Minibinder variants against Campylobacter UreE

An isoleucine on one strand of the target, the Campylobacter urease accessory protein UreE, stood out at the binding site, with four side chains of a 92-residue minibinder gathered around it. All structures here were computed, and each reported effect rested on a model's assessment of the predicted interface, with nothing measured.

Target sequence: MIVNKILRNLDNFDLKDKKVDFANISNDDRVKKILRVKSNNGVEIGINVEDELKDGDILAILDDSVVAVKILPTDVLEISPKNLKEMGIIAHNIGNRHTPAIFEENLMIIEPDSLIEEFLKNQNVDFKKTKRVLKTALRHANHSH

Starting binder: SPYEGEDLRYVERAGRRMKALVREGRPGDALDLLLEAVNRVNDHGNAAALEMVESVAEELAELIPEKKFPRAKSRAESVADYIEMVLKIRAQ

Predicted structure:
């Protein structure tokens, strides 16, 4: 099937009796705008959309099922600053390195980077490597030149 | 069709531009032109031109060095895969 628009999101769609058929999409693939994927039930899907794909985005509404995006977890570095001063120092360093970051309340999320990990250790900043389903992409498609 | 010859010439010219951009170390700009070509040719329904765009996408994927530009190479491959599917659906 060919999908040119995102219809809705599972967060705001009444499924009623329909089952969800997920198409698994990596965090790197969500920014491609054009891609081909296969759903868990084996449906071949050509996607050509203008916007970044979000977790739960509905690609198709069928008689008995809804085909929806599932964003896969990705490897990240979660940085937990103890206070605003520490947050400021880290954000300044990340900014000077041009590292894309997602900021949440009391957290910074970046791609794993050994140089930044070394900096954080030297500053006694709490951080961990983990897997996370991200709300947005860390990198834009054009950034991968 | 009114677009057939024009689309073929457009894709040929745009394809040369895209390859030049990749050789200049600007694969992101080449991919932007590739997406524009896909959308334009798809809107016209020109299967021959769409096959040319697929061939160009495959050539860009080969030309883009994976170690230096892994995401751009992956984008070019994804465009080729998408076009293959569109052509199969339209051929039925």
């Amino acid at each position: 099937m060919i999908v040119n628009k995102i219809l809705r999101n599972l967060d705001n769609f009444d499924l009623k009796d329909k089952k969800v058929d997920f198409a698994n999409i990596s965090n790197d693939d969500r920014v491609k705008k054009i891609l081909r994927v296969k759903s868990n039930n084996g449906v071949e899907i050509g996607i050509n959309v203008e916007d970044e794909l979000k977790d739960g985005d509905i690609l198709a509404i069928l008689d008995d099922s809804v085909v929806a995006v599932k964003i896969l977890p990705t490897d990240v570095l979660e940085i937990s600053p103890k206070n605003l001063k520490e947050m400021g120092i880290i954000a300044h360093n990340i900014g000077n390195r041009h590292t894309p970051a997602i900021f949440e309340e009391n957290l910074m999320i970046i791609e794993p980077d050994s140089l930044i990990e070394e900096f954080l250790k030297n500053q006694n900043v709490d951080f961990k490597k983990t897997k996370r389903v991200l709300k947005t992409a860390l990198r834009h498609a054009n950034h991968s030149h | 069709s009114p677009y057939e010859g024009e689309d073929l010439r457009y894709v040929e010219r745009a394809g040369r531009r895209m390859k030049a951009l990749v050789r200049e170390g600007r694969p992101g700009d080449a991919l932007d032109l590739l997406l524009e070509a896909v959308n334009r040719v798809n809107d016209h329904g020109n299967a021959a031109a769409l096959e040319m765009v697929e061939s160009v996408a495959e050539e860009l994927a080969e030309l883009i060095p994976e170690k230096k530009f892994p995401r751009a190479k992956s984008r070019a491959e994804s465009v080729a895969d998408y076009i293959e599917m569109v052509l199969k659906i339209r051929a039925q």

That isoleucine, Ile34, met Leu35 and Val38 from binder helix 2 and Val79 and Tyr82 from helix 4, which ran on across the target's strands toward Ile2. Each variant was made from the parent sequence, meaning the best design up to that point.

1. Met85Val changed a helix 4 residue that lay against target Met1, Ile2, Arg36, Glu44, Ile45 and Gly46. The binder with this change was a weaker predicted hit than the parent sequence, which was kept. The model could not place it with confidence. Valine is short and branches next to the backbone, so it probably reached the strands poorly and suited the helix less well.

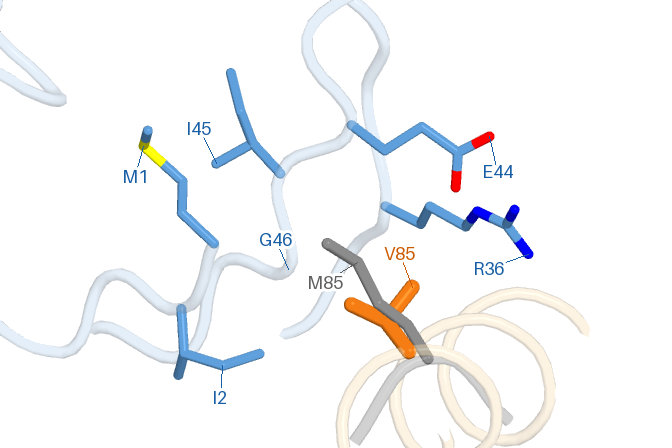
Met85Val near target Met1, Ile2, Arg36 and Glu44, with the old side chain gray, the new one orange and target residues blue. Only one of the repeated predictions is pictured each time, with dashes for its possible hydrogen bonds; the text counts only contacts that most of the models share.

2. Phe69Ile altered a binder loop residue that had no consistent contact with the target. In predicted binding, the variant underperformed the parent sequence and was dropped. It had no reliable pose, and direct contacts did not explain the loss. The ring may have supported the loop leading into helix 4.

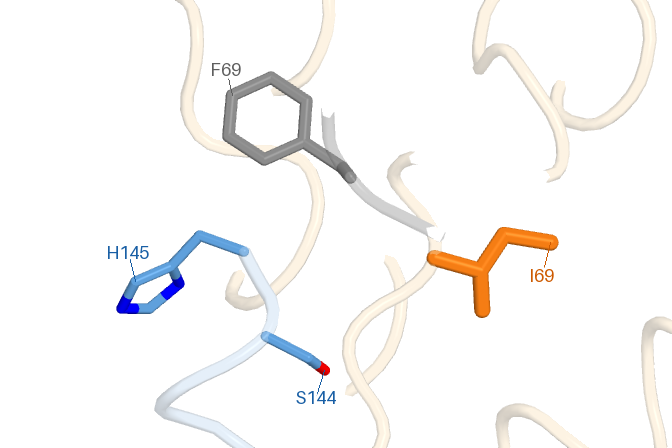
Phe69Ile, laid onto the parent's pose, with target Ser144 and His145.

3. Leu35Asn/Tyr82Phe changed two binder residues that touched target Ile34, with the tyrosine also covering Ile2, Gly46, Ile47 and Asn48. Placed in the parent sequence, the pair shifted predicted binding favorably, and both changes were carried forward. Asn35 still met Ile34, and Phe82 kept the tyrosine's partners except Ile2. Binder Ser78 gained packing against target Lys32, while binder Asp81 lost a backbone hydrogen bond to target Arg36. Removing a hydroxyl may have suited the largely nonpolar patch, but neither change was tested alone.

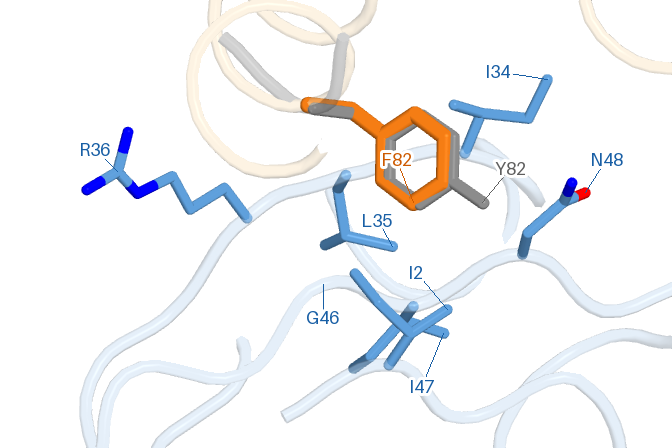
Tyr82Phe with target Ile2, Ile34, Gly46, Ile47 and Asn48.

4. Arg71Ser/Ser74Tyr replaced two polar residues of helix 4. Arg71 had formed salt bridges with target Asp28 and Glu111 while resting against the like-charged Arg139, and Ser74 had hydrogen-bonded to target Lys32. The double change badly hurt predicted binding and was discarded. No dependable pose emerged. Lost charge pairing, crowding by the tyrosine, or both could have been responsible.

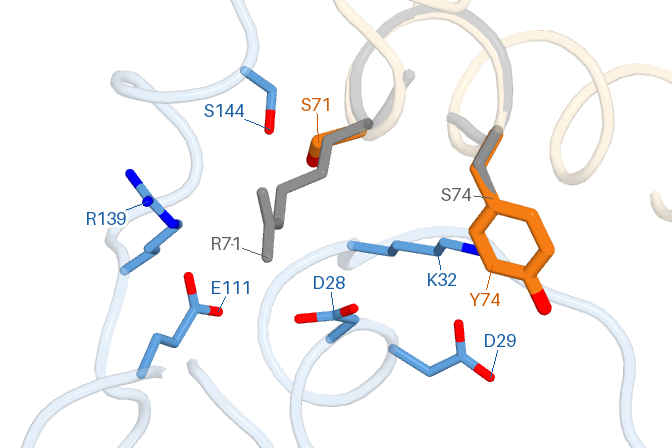
Arg71Ser/Ser74Tyr, laid onto the parent's pose, with target Asp28, Lys32, Glu111 and Arg139.

5. Met85Leu exchanged the binder methionine that spanned target Met1, Ile2, Arg36 and Glu44 through Gly46. The mutant's predicted binding was greatly enhanced, and it became the parent sequence. Leu85 held Ile2, Arg36, Glu44 and Ile45 but let go of Met1 and Gly46. Binder Asp81 regained its backbone hydrogen bond to Arg36, and binder Arg75 settled against target Ala141, hydrogen-bonding to its backbone. Leucine favors helices and is less flexible than methionine, so it plausibly seated helix 4 better despite its shorter reach.

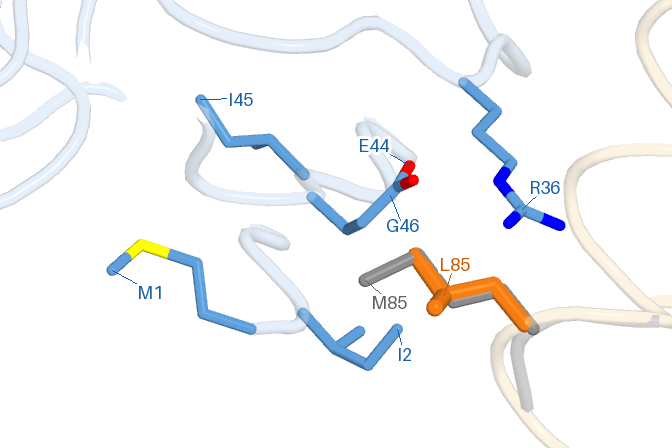
Met85Leu with target Met1, Ile2, Arg36, Glu44, Ile45 and Gly46.

6. Val38Asp put a carboxylate where a helix 2 valine had rested on target Ile34. This binder was predicted to be a much weaker hit than the parent sequence and was set aside. Its placement on the target was uncertain. Aspartate pressed against isoleucine would shed water without gaining a polar partner, a likely source of the penalty.

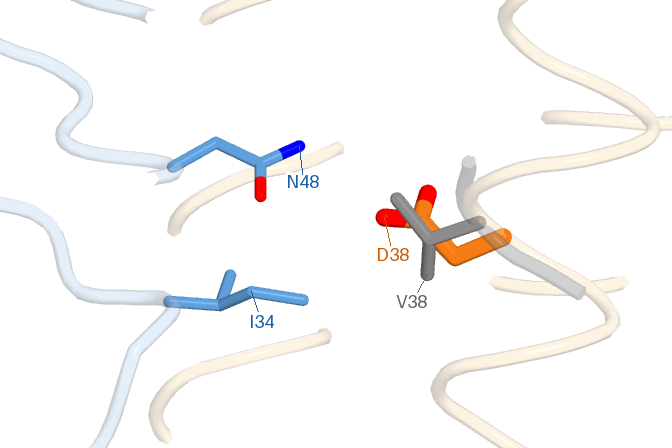
Val38Asp with target Ile34 and Asn48.

7. Leu85Asp replaced the binder leucine nestled among target Ile2, Arg36, Glu44 and Ile45. The variant's computed binding fell far short of the parent sequence's, so leucine stayed. No trustworthy pose was found. Although Arg36 offered a positive charge nearby, aspartate probably sacrificed nonpolar packing and may also have been repelled by Glu44.

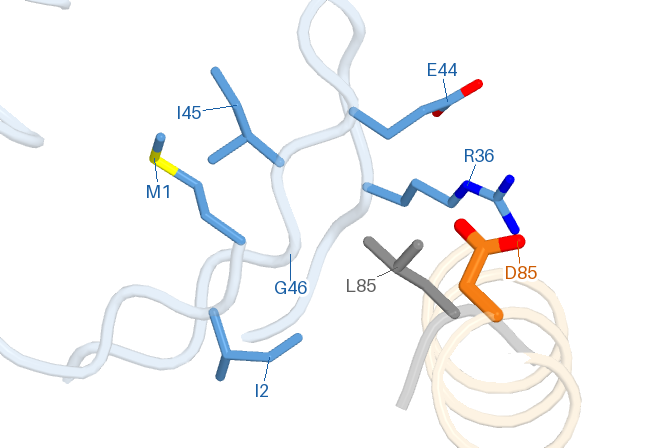
Leu85Asp, laid onto the parent's pose, with target Ile2, Arg36, Glu44 and Ile45.

8. Val38Phe/Ser74Glu enlarged both the binder valine on target Ile34 and the binder serine bonded to target Lys32. Introduced into the parent sequence, the pair moved predicted binding sharply downward and was not kept. The model settled on no convincing arrangement. Phenylalanine was nonpolar and glutamate complemented lysine in charge, so excess size at either position seemed the likelier problem, though their effects could not be separated.

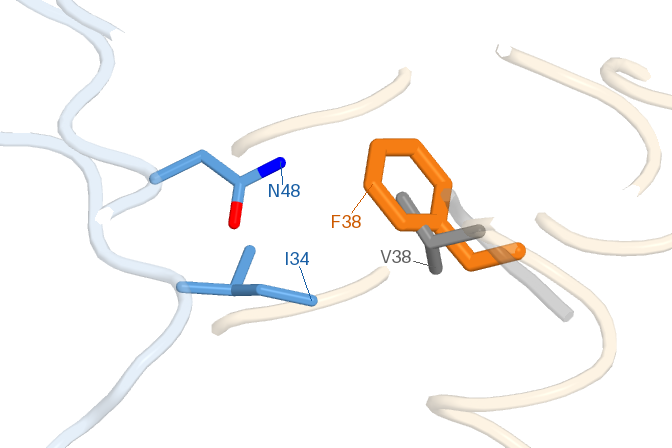
Val38Phe with target Ile34 and Asn48.

9. Ser74Gln lengthened the binder side chain that hydrogen-bonded to target Lys32 while leaving it polar and neutral. The change hurt modelled binding severely, and serine was retained. Gln74 only grazed Lys32, and neighboring binder Arg75 lost both its packing and its hydrogen bond with target Ala141. Serine's short reach apparently placed a hydrogen-bond acceptor where glutamine could not.

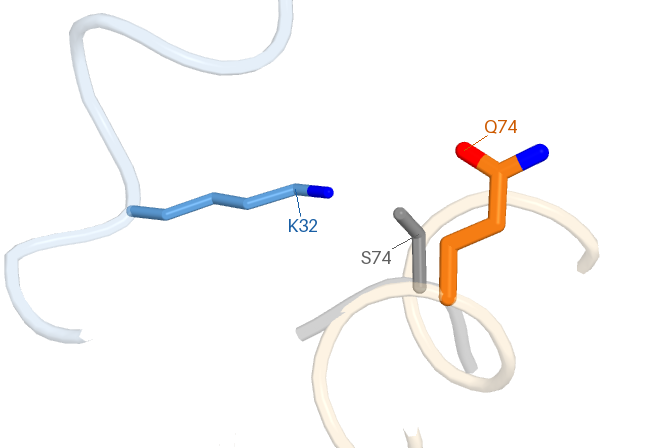
Ser74Gln with target Lys32.

10. Ser78Tyr, one turn along helix 4, replaced a serine that hydrogen-bonded to target Lys32 and lay against that lysine and target Leu35. For this mutant, predicted binding was greatly diminished, and the parent sequence stood. The complex could not be modelled confidently. The helix probably passed too close to the target here to admit an aromatic ring, and the serine's hydrogen bond would have gone too.

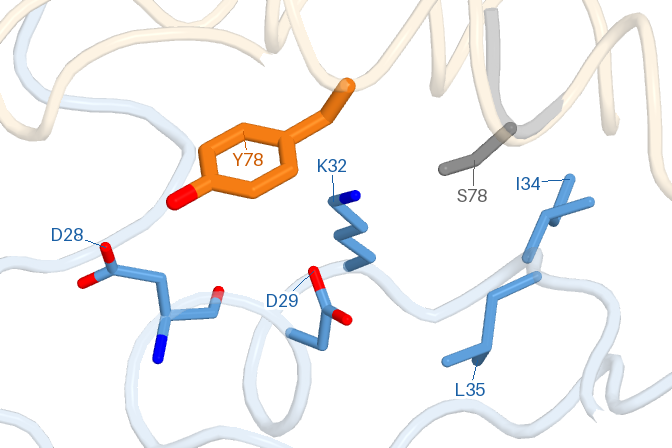
Ser78Tyr, laid onto the parent's pose, with target Lys32, Ile34 and Leu35.

11. Ser74Arg swapped the binder hydroxyl bonded to target Lys32 for a long, positive side chain. The resulting binder was a far weaker predicted hit than the parent sequence and was dropped. Arg74 scarcely reached Lys32. Charge repulsion may have contributed, but neutral glutamine had also fared badly, which pointed to size and the lost hydrogen bond as the shared causes.

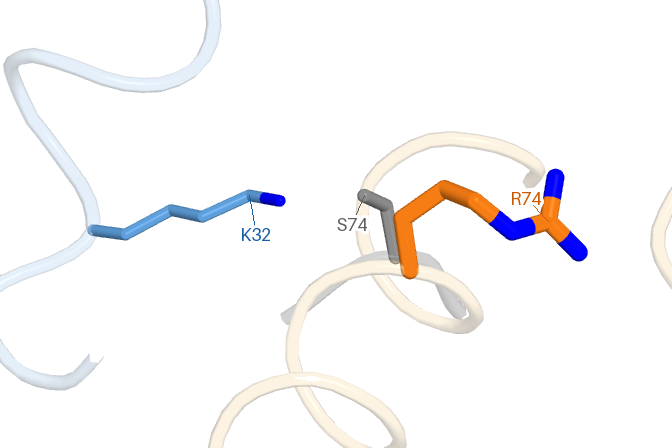
Ser74Arg with target Lys32.

12. Gly28Glu added a side chain at a helix 2 position with no lasting target contact. The variant outperformed the parent sequence in predicted binding and took its place. Binder Glu28 leaned on target His143, while binder Arg75 gave up its contacts with target Ala141, which therefore seemed dispensable. The gain could have come from the new contact or from removing a flexible glycine from a helix.

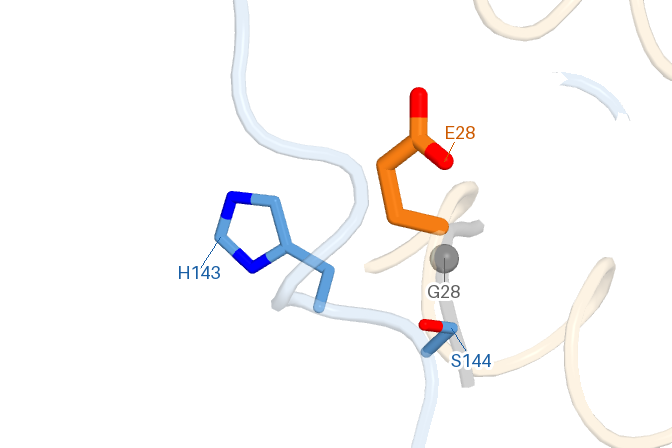
Gly28Glu with target His143 and Ser144.

13. Glu28Asn put a shorter, neutral residue in place of the binder glutamate touching target His143. In the parent sequence, it left predicted binding about where it was, and glutamate was kept. Asn28 made no regular contact with the target. This suggested that the earlier gain owed more to replacing glycine than to reaching His143.

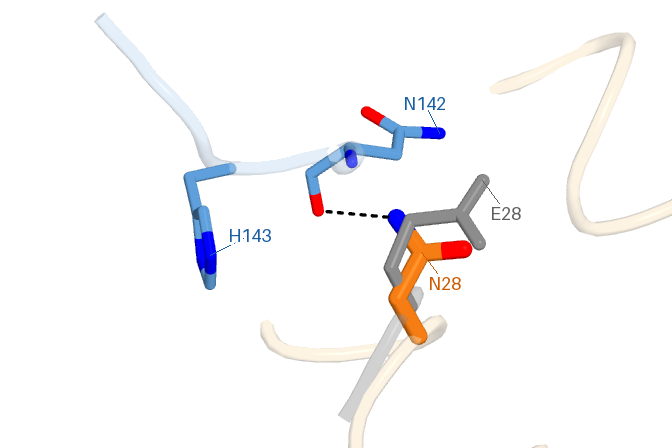
Glu28Asn with target Asn142 and His143.

14. Leu85Gln introduced an amide where the binder leucine met target Ile2, Arg36, Glu44 and Ile45. The change was very damaging to predicted binding and was rejected. No well-defined pose remained. Glutamine is uncharged and close to methionine in length, so polarity itself appeared to be costly at this position.

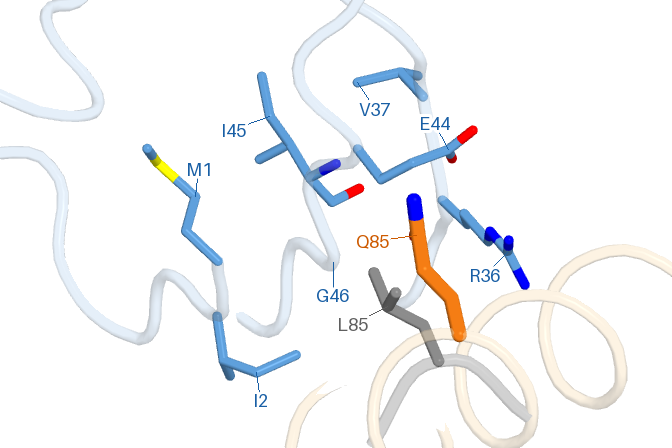
Leu85Gln, laid onto the parent's pose, with target Ile2, Arg36, Glu44 and Ile45.

15. Asp32Asn/Asp81Leu removed two binder charges. Asp32 on helix 2 had brushed target His143, and Asp81 on helix 4 had lain against target Arg36 and shared a backbone hydrogen bond with it. The mutant's predicted binding was essentially preserved, and the parent sequence was left unchanged. Leu81 kept both interactions with Arg36, whereas neither Asn32 nor binder Glu28 held His143. A bond made through the binder's main chain can survive a side-chain swap, which may explain the tolerance at position 81.

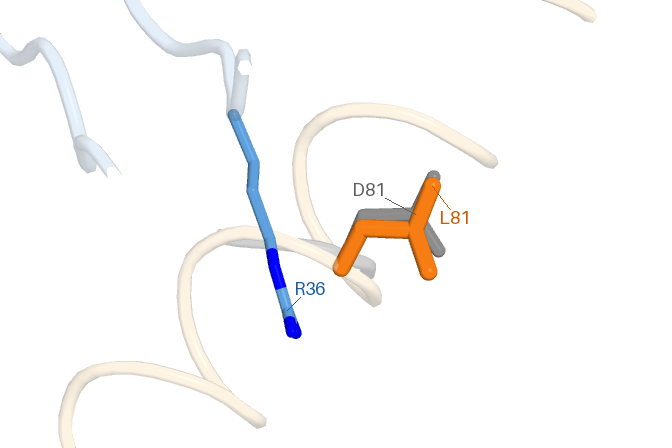
Asp81Leu with target Arg36.

16. Ser1Gly/Phe82Tyr changed the binder's first residue, which had no stable target contact, and returned a hydroxyl to the ring then covering target Ile2, Ile34, Leu35, Gly46, Ile47 and Asn48. The variant's computed binding paralleled that of the parent sequence, and neither change was adopted. Tyr82 kept those partners except Ile2 and Leu35, and binder Glu28 lost target His143. Either ring seemed acceptable, hinting, without proof, that Leu35Asn had mattered in variant 3.

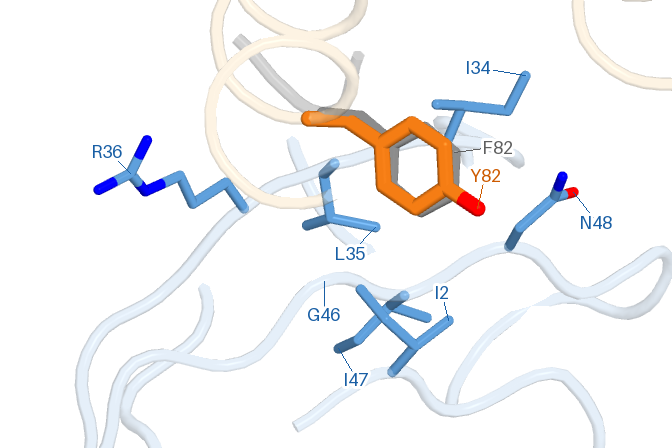
Phe82Tyr with target Ile2, Ile34, Leu35, Gly46, Ile47 and Asn48.

17. Val86Phe enlarged a helix 4 residue that sat against target Ile2. Set into the parent sequence, it shifted predicted binding very unfavorably, so valine stayed. The model gave no secure placement. The residue remained nonpolar, so the likely fault was bulk that held the helix away from the strands.

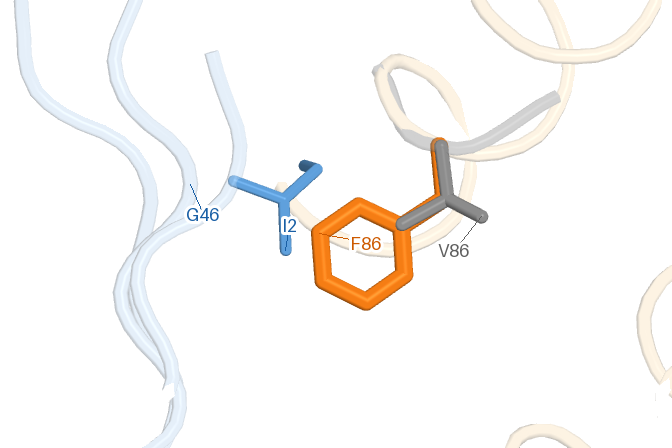
Val86Phe, laid onto the parent's pose, with target Ile2 and Gly46.

18. Leu85Trp brought the largest side chain to the binder position bordered by target Ile2, Arg36, Glu44 and Ile45. The change hurt predicted binding greatly and was discarded. No reliable pose was obtained. The indole was probably too large, and together with the valine result this suggested a narrow range of acceptable shapes even among nonpolar residues.

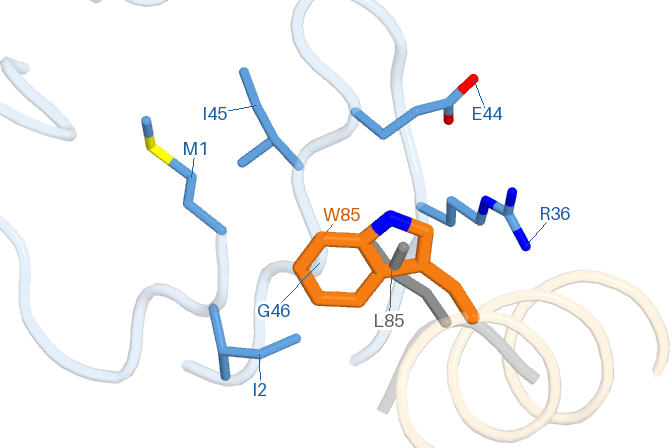
Leu85Trp, laid onto the parent's pose, with target Ile2, Arg36, Glu44 and Ile45.

19. Arg75Pro replaced a helix 4 arginine that by then only skimmed target Lys32. In this mutant, predicted binding was much diminished, and arginine was retained. The binder's position was left unresolved. So light a contact hardly accounted for the loss. More likely proline, which lacks a backbone amide hydrogen, disrupted the helix between binder Ser74 and Ser78.

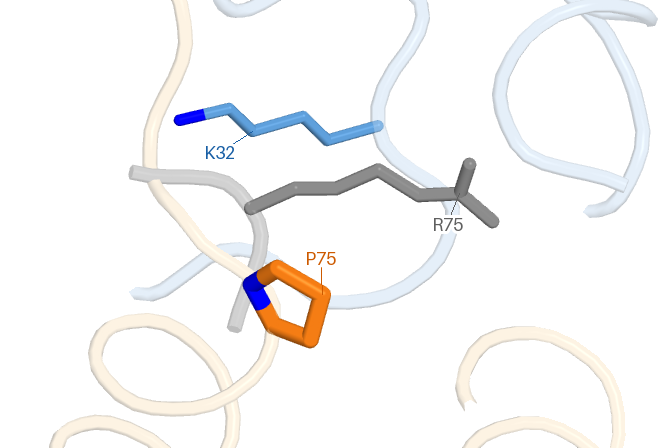
Arg75Pro with target Lys32.

The best design overall was variant 12, carrying Gly28Glu/Leu35Asn/Tyr82Phe/Met85Leu. Its predicted binding was far better than the starting binder's, and its interface was modelled with confidence.

Final binder: SPYEGEDLRYVERAGRRMKALVREGRPEDALDLLNEAVNRVNDHGNAAALEMVESVAEELAELIPEKKFPRAKSRAESVADFIELVLKIRAQ

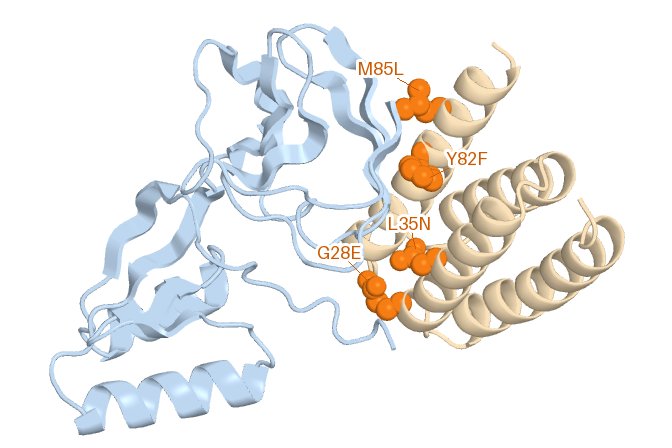
The whole final complex, with the target pale blue, the binder pale orange and side chains that differ from the start as orange spheres.

The predictions favored an unbroken helix 4 laying closely fitted nonpolar side chains across the target's strands. At binder position 85, facing target Ile2, Arg36, Glu44 and Ile45, leucine did best, ahead of methionine, while valine, tryptophan, glutamine and aspartate were disfavored. The preferred designs also had phenylalanine or tyrosine at 82 over target Ile34 and Gly46 through Asn48, with valines at 38 and 86 against target Ile34 and Ile2 respectively.

At the polar edge, the predictions favored small serines at binder positions 74 and 78, hydrogen-bonded to target Lys32. Binder Arg71, paired with target Glu111, and binder Asn35, beside target Ile34, belonged to the best design, though neither position was changed alone. Keeping binder Phe69 and replacing glycine at 28 were also favored, while binder positions 32 and 81 tolerated losing their charges. The changes to avoid, by these predictions, were charge at 38, polarity at 85, added bulk at 74, 78, 85 or 86, and proline within the main binding helix.